Biochemist: What stands out at this site?

Structural biologist: A tryptophan on a short target helix, beside a phenylalanine, offering a broad aromatic surface. The target is a prokaryotic-type class I peptide chain release factors domain-containing protein from Thripinae, possibly just one domain of it. All structures and binding changes here are computed, not measured.

Biochemist: The target sequence is: MLCSTVAIFRSIPKSPWFSLARTKFTPDASKVPLLDEKELREEFVRGSGPGGQSVAKTSNCVLLKHLPSGIVVRCHDTRSLEQNRKIARTRLVTRLDNLINGEESVEAQITRENRRRKDLREAVAKERLEKKRLLKEQLKSDDIKNKEN

The starting three-helix minibinder is: GFSQDEYVALMMMDHYIRQAKEEMSPDEFAQMIQEFEESMEQVEDEQDREIYQILLNEMKSLYEEMQNQ

Here is the predicted structure of the unmutated complex.
């Protein structure tokens, strides 16, 4: 069963980017580990670092531990605690997928596809350079013929 | 909380955003952000809207990185 990323949304923005994203490589996500809330330990802490105004007065930095694996994720990316909790869980799922599935993880699949595309671009660039070189040689040959006539 | 499918969707959409950063100029990326932000007004489902807001915030953060080269 193919599970498209876009197919699980009930409302889809009409951005041209989303149309293009639907035609790009879709990795196999069927083996991504289920995140079990009972296996998580979540703490809300005050963030540290420069320029964090809410840091001094609110605990909106999320520290999330997956107890079976020992993986720890920290998120203070936004001012919203609820958003940070969800981002942390997304990062944890990514880490678990990599740990459990290795080369079959979504990230590994994407990395291989990006490598394939890079190799293709390099091959096309080499072909373009050779084509330019051959045209240059053809123009030199035509110039010689014109001089002889 | 999000469902498992929603976490997977976020993970995959993050990939598409980072690929777009590598393929677009800063001006094109900024236009994509603006169009995405405007199209979010049509999103009625609260969970979908929340996911798209997270993605929008990531796009804006990446745009700032593009300008700081």
């Amino acid at each position: 069963m193919l599970c498209s990323t876009v197919a699980i949304f009930r409302s889809i923005p009409k951005s041209p980017w989303f149309s293009l994203a639907r035609t790009k490589f879709t990795p196999d996500a069927s083996k991504v580990p289920l995140l079990d809330e009972k296996e998580l330990r979540e703490e809300f802490v005050r963030g540290s670092g420069p320029g964090g105004q809410s840091v001094a007065k609110t605990s909106n930095c999320v520290l999330l531990k997956h107890l079976p694996s020992g993986i720890v994720v920290r998120c203070h990316d936004t001012r919203s605690l609820e958003q940070n909790r969800k981002i942390a869980r997304t990062r944890l799922v990514t880490r678990l997928d990599n740990l459990i599935n290795g080369e079959e993880s979504v990230e590994a699949q994407i990395t291989r596809e990006n490598r394939r595309r890079k190799d293709l671009r390099e091959a096309v660039a080499k072909e373009r350079l050779e084509k330019k070189r051959l045209l240059k040689e053809q123009l030199k040959s035509d110039d010689i013929k014109n001089k002889e006539n | 909380g999000f469902s498992q499918d929603e976490y997977v969707a976020l993970m995959m959409m993050d990939h598409y955003i980072r690929q777009a950063k590598e393929e677009m100029s800063p001006d094109e990326f900024a236009q994509m952000i603006q169009e995405f932000e405007e199209s979010m007004e049509q999103v009625e489902d609260e969970q979908d809207r929340e996911i798209y807001q997270i993605l929008l915030n990531e796009m804006k953060s990446l745009y700032e990185e593009m300008q700081n080269q």

The first trial puts Asp48Tyr into the binder's third helix. What happens?

Structural biologist: It is predicted to be neutral. The aspartate only grazes target Ser11, while the tyrosine rests against Ser11 and Ile8. Binder Tyr52 loses target Phe9, possibly offsetting that gain. The starting design remains the current lead.

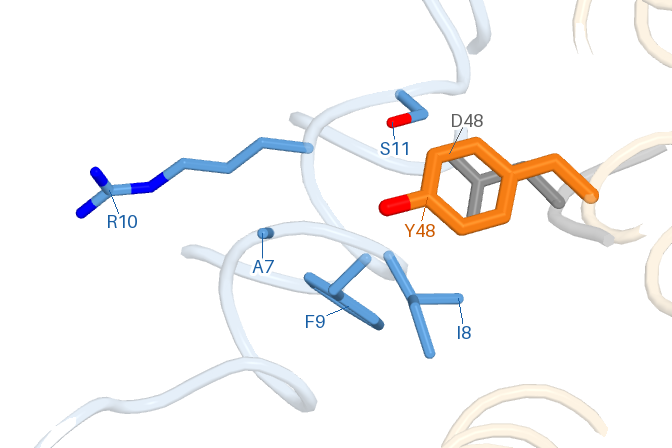
Asp48Tyr near target Ile8 and Ser11, with the old side chain gray, the new one orange and target residues blue. These views use one predicted model apiece and draw its polar contacts as dashes; the discussion ignores those that don't recur across predictions.

Biochemist: And Tyr52Met/Glu58Val, in the same helix?

Structural biologist: Predicted binding is about unchanged, so neither is kept. Met52 gives up the ring's packing on target Phe9, and Val58, replacing a glutamate with no steady partner, merely brushes target Asp77, Ile87 and Arg91.

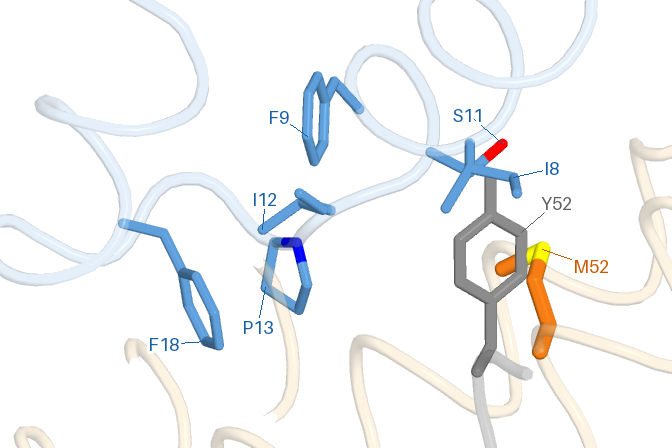
Tyr52Met with target Phe9 and Ser11.

Biochemist: What about Tyr7Phe/Val8Tyr/Val43Asn?

Structural biologist: That is a poorer predicted binder, with no reliable placement on the target. In the current lead's first helix, Tyr7 lies against target Leu35 and Arg89, and Val8 against Val32. A tyrosine may be too large at position 8, but the substitutions cannot be separated.

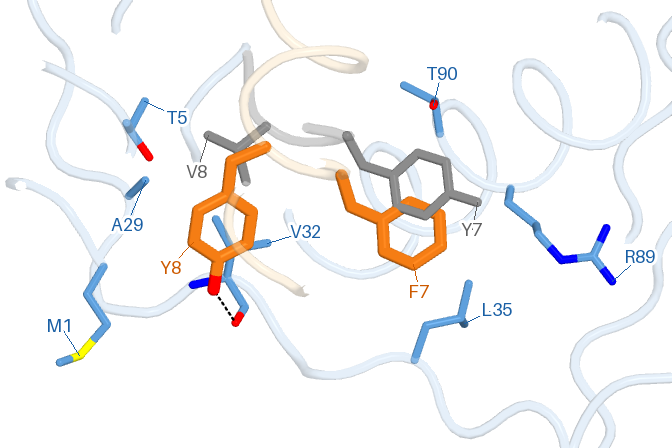
Val8Tyr and Tyr7Phe with target Val32, Leu35 and Arg89.

Biochemist: How does Leu10Met/Glu44Ser/Glu58Val fare?

Structural biologist: The calculation favors it, and it becomes the current lead. Met10 sits on target Thr90 as leucine did, Ser44 in a loop skims target Ser11, and Val58 has no steady partner. Binder Glu6 gains target Ile8. Such small changes leave the improvement largely unexplained.

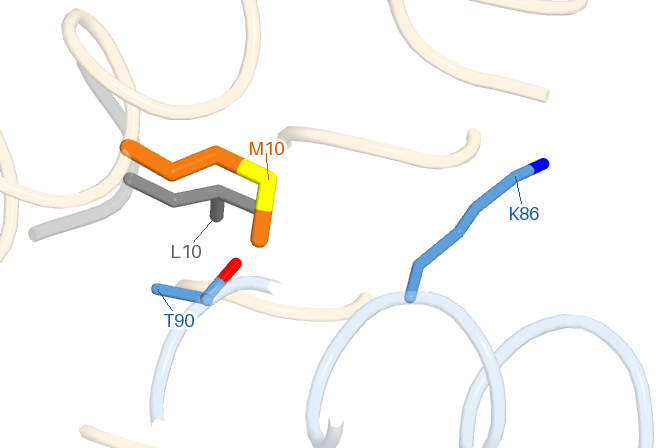
Leu10Met with target Lys86 and Thr90.

Biochemist: Then Met11Phe/His15Phe/Glu35Phe?

Structural biologist: It is predicted to bind much worse, and its position becomes uncertain. Binder Met11 had nestled among target Val32, Val93, Thr94 and Val106, with His15 on Ile110 and Glu35 hardly reaching Pro16. A rigid ring may not fit where methionine bends, though any of the three could be responsible.

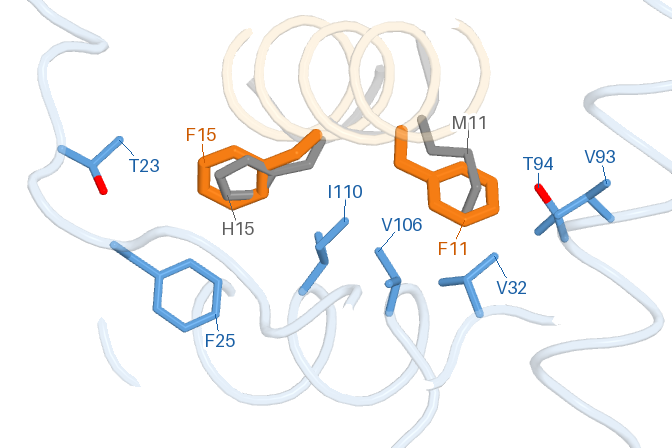
Met11Phe and His15Phe with target Val32, Val93, Val106 and Ile110.

Biochemist: What of Gln4Phe/Tyr7Phe/Gln19Glu?

Structural biologist: These are expected to hurt. Binder Gln4 hydrogen-bonds to the target backbone at Pro33 and Leu35, which phenylalanine cannot do, although it packs nearby. Phe7 loses target Lys86, while Glu19 gains a hydrogen bond to Asn114. The lost backbone bonds are a plausible cost.

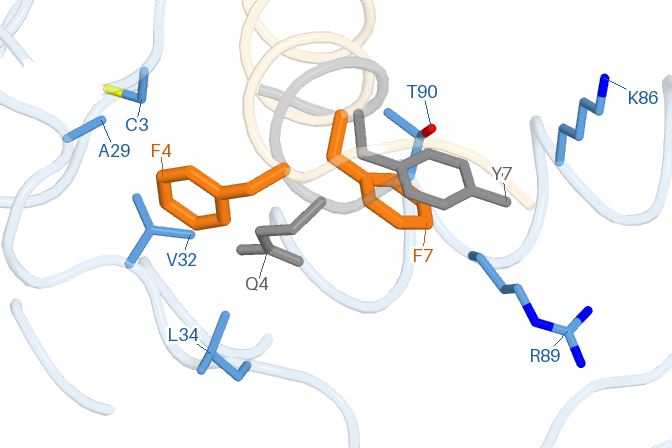
Gln4Phe and Tyr7Phe with target Leu34, Lys86 and Arg89.

Biochemist: And Tyr16Pro/Tyr52Val?

Structural biologist: The pair is predicted to be neutral and is not kept. The binder shifts, with Pro16 meeting target Phe18 instead of Trp17 and Ala21, and Val52 abandoning most of its tyrosine's contacts. Proline usually strains a helix, but new packing on Phe18 by binder Ile17 and Met32 may compensate.

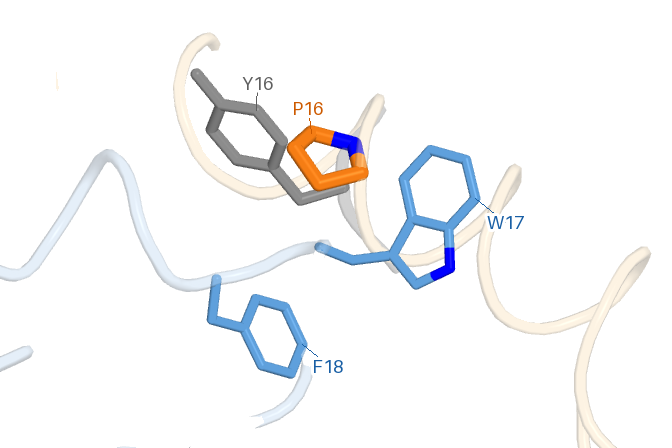
Tyr16Pro with target Trp17 and Phe18, the old binder laid onto the new pose.

Biochemist: How about Gly1Ser/Tyr16Met?

Structural biologist: This is a better predicted binder, and the new current lead. Ser1 only brushes target Lys86, while Met16 leaves Trp17 and Ala21 for Leu20. Binder Met24 picks up Trp17, and binder Asp14 forms a salt bridge with target Arg91. Flexible methionine may let the helix settle differently, though neither substitution is isolated.

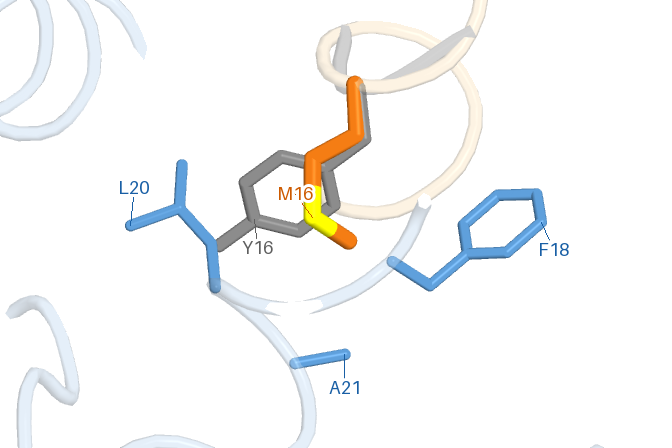
Tyr16Met with target Phe18, Leu20 and Ala21, the old binder laid onto the new pose.

Biochemist: What does Asp14Tyr do alone?

Structural biologist: It is predicted to be deleterious. Tyrosine hydrogen-bonds to target Arg91 but cannot pair with its charge, and binder Met11, Met12 and Met13 each lose some packing. The carboxylate appears to matter.

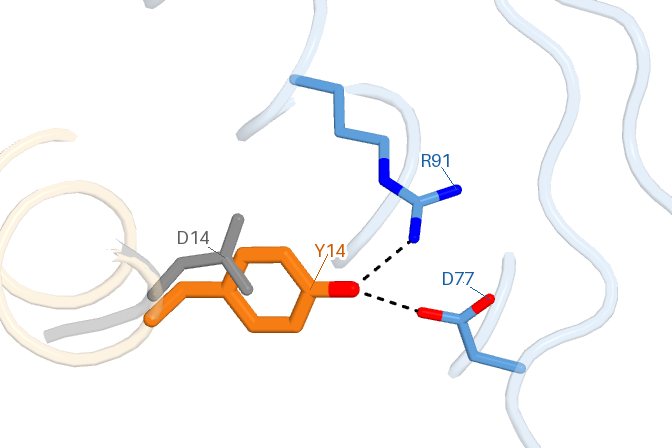
Asp14Tyr with target Asp77 and Arg91.

Biochemist: And Gln19Ile, further along that helix?

Structural biologist: It is predicted to bind better and joins the current lead. Glutamine scarcely reached target Asn114, whereas isoleucine packs against both Asn114 and Trp17, and binder Glu23 gains a hydrogen bond to Asn114. A nonpolar side chain probably suits the indole ring better.

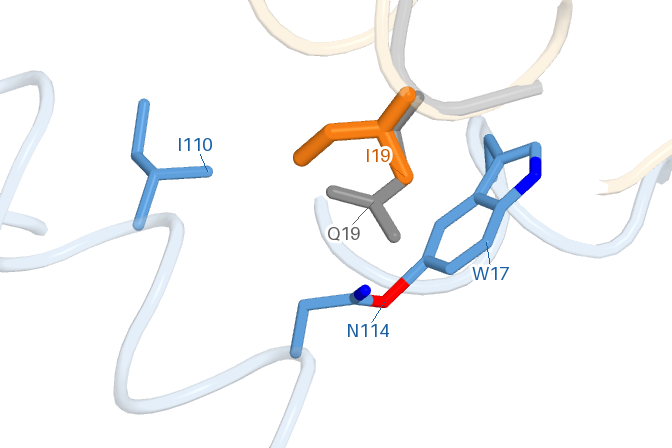
Gln19Ile with target Trp17, Ile110 and Asn114.

Biochemist: Where does Asp5Glu/His15Ile lead?

Structural biologist: To no real predicted change, so the current lead stays. Either acid at position 5 only skims the target. Ile15 forfeits histidine's hydrogen bonds to target Glu107 and Thr111, but keeps its packing on Glu107 and Ile110 and adds Thr94, apparently an even trade.

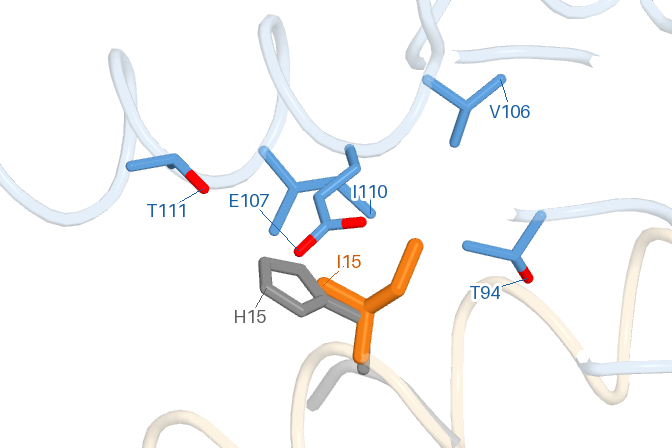
His15Ile with target Thr94, Glu107 and Thr111.

Biochemist: What about Gln4Trp/Ala20Ile/Phe36Tyr?

Structural biologist: The calculation strongly disfavors it. The binder shifts, and Trp4 lacks glutamine's hydrogen bonds to the target backbone at Val32 and Pro33. Ile20 loses alanine's contact with target Trp17, and Tyr36 loses Phe18. All three are larger, so crowding may contribute.

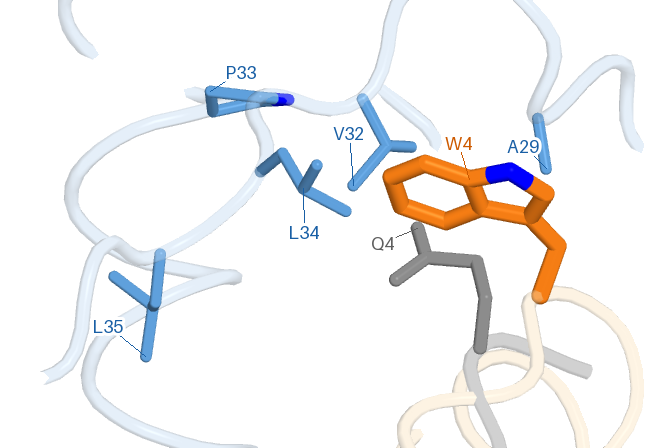
Gln4Trp with target Val32, Pro33 and Leu34.

Biochemist: And Asp14Tyr/Ser61Asn?

Structural biologist: A poorer predicted binder. Tyr14 hydrogen-bonds to target Asp77 and Arg91, and Asn61, in the third helix, bonds to the Asp77 backbone where serine simply packed. These gains seem not to repay the lost salt bridge.

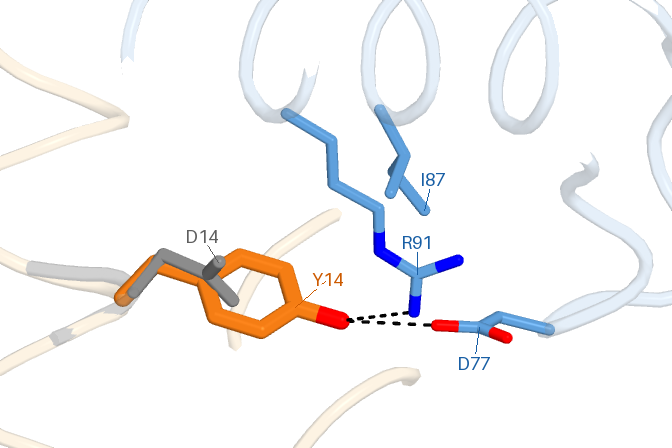
Asp14Tyr with target Asp77, Ile87 and Arg91.

Biochemist: How does Val8Glu/Met16Leu/Glu23Lys do?

Structural biologist: It is expected to hurt badly. Glu8 brings charge to a nonpolar patch and loses target Val32. Leu16 makes only glancing contacts where methionine packed against target Phe9 and Leu20. Lys23 reaches target Trp17 but drops the hydrogen bond to Asn114. Each could contribute.

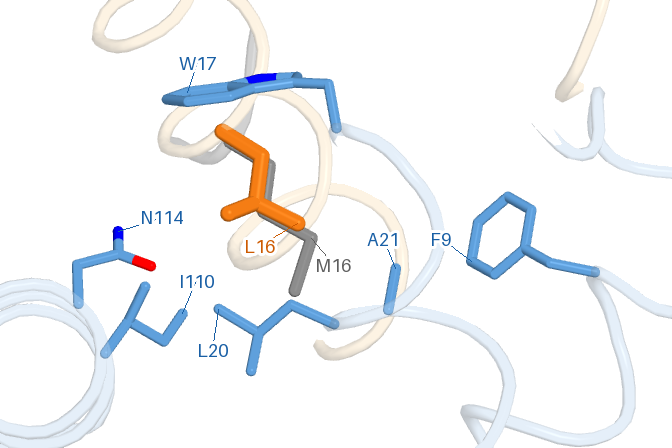
Met16Leu with target Phe9, Trp17 and Leu20.

Biochemist: Then Met13Tyr/Arg18Gln?

Structural biologist: Neutral in the prediction, and not kept. Tyr13 retains methionine's contacts with target Phe9, Ile12 and Phe18 and adds Ala21, so a ring seems to fit. Gln18 removes a positive charge near target Arg91, without evident reward.

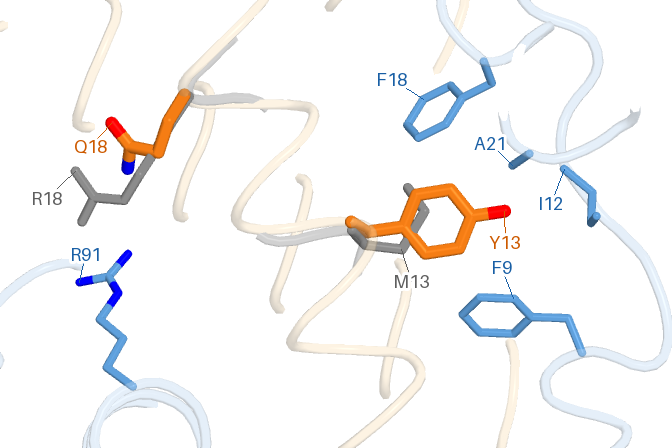
Met13Tyr and Arg18Gln with target Phe9, Phe18 and Arg91.

Biochemist: What about His15Ile by itself?

Structural biologist: It is predicted to be neutral, so histidine stays. Packing on target Thr94 again replaces the hydrogen bonds, and binder Arg18 trades its closeness to target Arg91 for a salt bridge with Glu107.

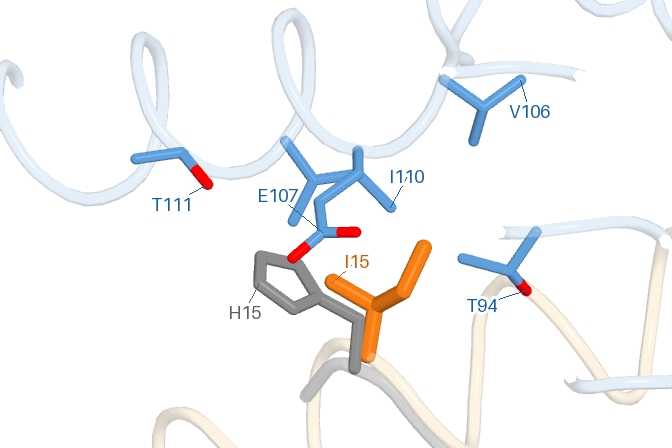
His15Ile with target Glu107, Ile110 and Thr111.

Biochemist: And Met10His/Arg18Glu/Glu35Val?

Structural biologist: Predicted binding is far worse, with no dependable pose. Binder Met10 had covered target Thr90, and Glu35, in the second helix, Pro13. Glu18 ought to suit target Arg91, so burying a polar histidine is one suspect, but that is conjecture.

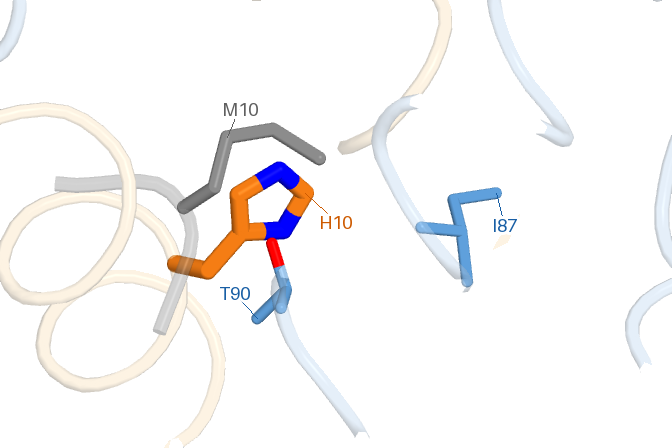
Met10His with target Ile87 and Thr90.

Biochemist: What does His15Ile/Asn57Asp give?

Structural biologist: The calculation neither favors nor disfavors it, so the current lead stands. Ile15 makes the same exchange as before. Asp57, similar in shape to asparagine, keeps the packing on target Thr78 and the hydrogen bond to Gln83.

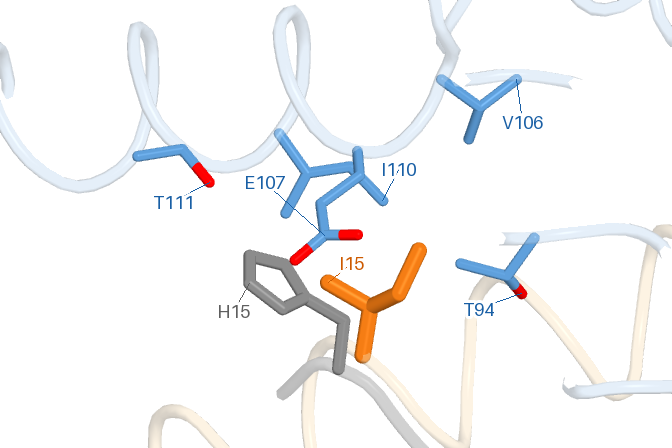
His15Ile with target Thr94, Val106 and Ile110.

Biochemist: And Asp14Tyr alone, now that Ile19 is present?

Structural biologist: It is again predicted to be deleterious. The ring packs on target Ile87 and hydrogen-bonds to Asp77 and Arg91, yet the charge pair is gone, and binder Ser61 loses Asp77. Extra contacts seem a poor replacement for the salt bridge.

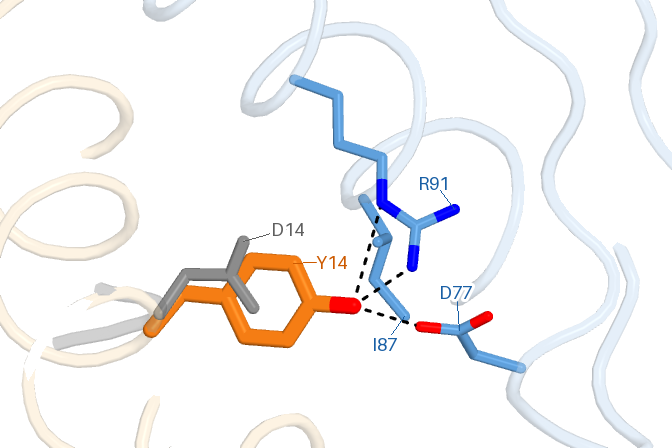
Asp14Tyr beside target Asp77, Ile87 and Arg91.

Biochemist: Which design comes out best overall?

Structural biologist: The one carrying Gly1Ser/Leu10Met/Tyr16Met/Gln19Ile/Glu44Ser/Glu58Val. It is a far better predicted binder than the start, with a confidently modelled interface. Its sequence is: SFSQDEYVAMMMMDHMIRIAKEEMSPDEFAQMIQEFEESMEQVSDEQDREIYQILLNVMKSLYEEMQNQ

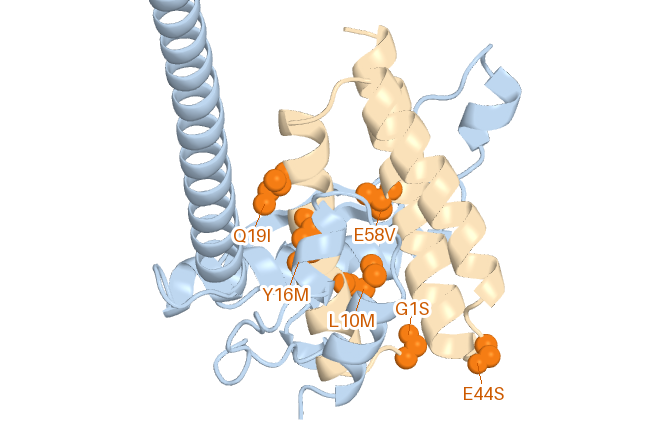
The final complex, with the target pale blue, the binder pale orange and side chains that differ from the start as orange spheres.

Biochemist: So what does this target want from a binder?

Structural biologist: The predictions favor a largely nonpolar first helix with a few polar anchors. Binder Met10 covers target Thr90, Met11 fits among Val32, Val93 and Val106, and Met12, Met13 and Met16 gather around Phe9. Target Trp17 takes binder Ile19, Ala20 and Met24, while Phe18 takes Met32 and Phe36. The clearest individual preferences are isoleucine over glutamine at binder position 19, and aspartate over tyrosine at 14, facing target Arg91. Binder Gln4, bonded to the target backbone, also looks worth keeping.

Binder positions 13, 15, 52 and 57 appear more tolerant. The predictions argue against rings at binder positions 4, 8 and 11, charge at 8, histidine at 10 and extra bulk at 20, although those warnings all come from combined substitutions.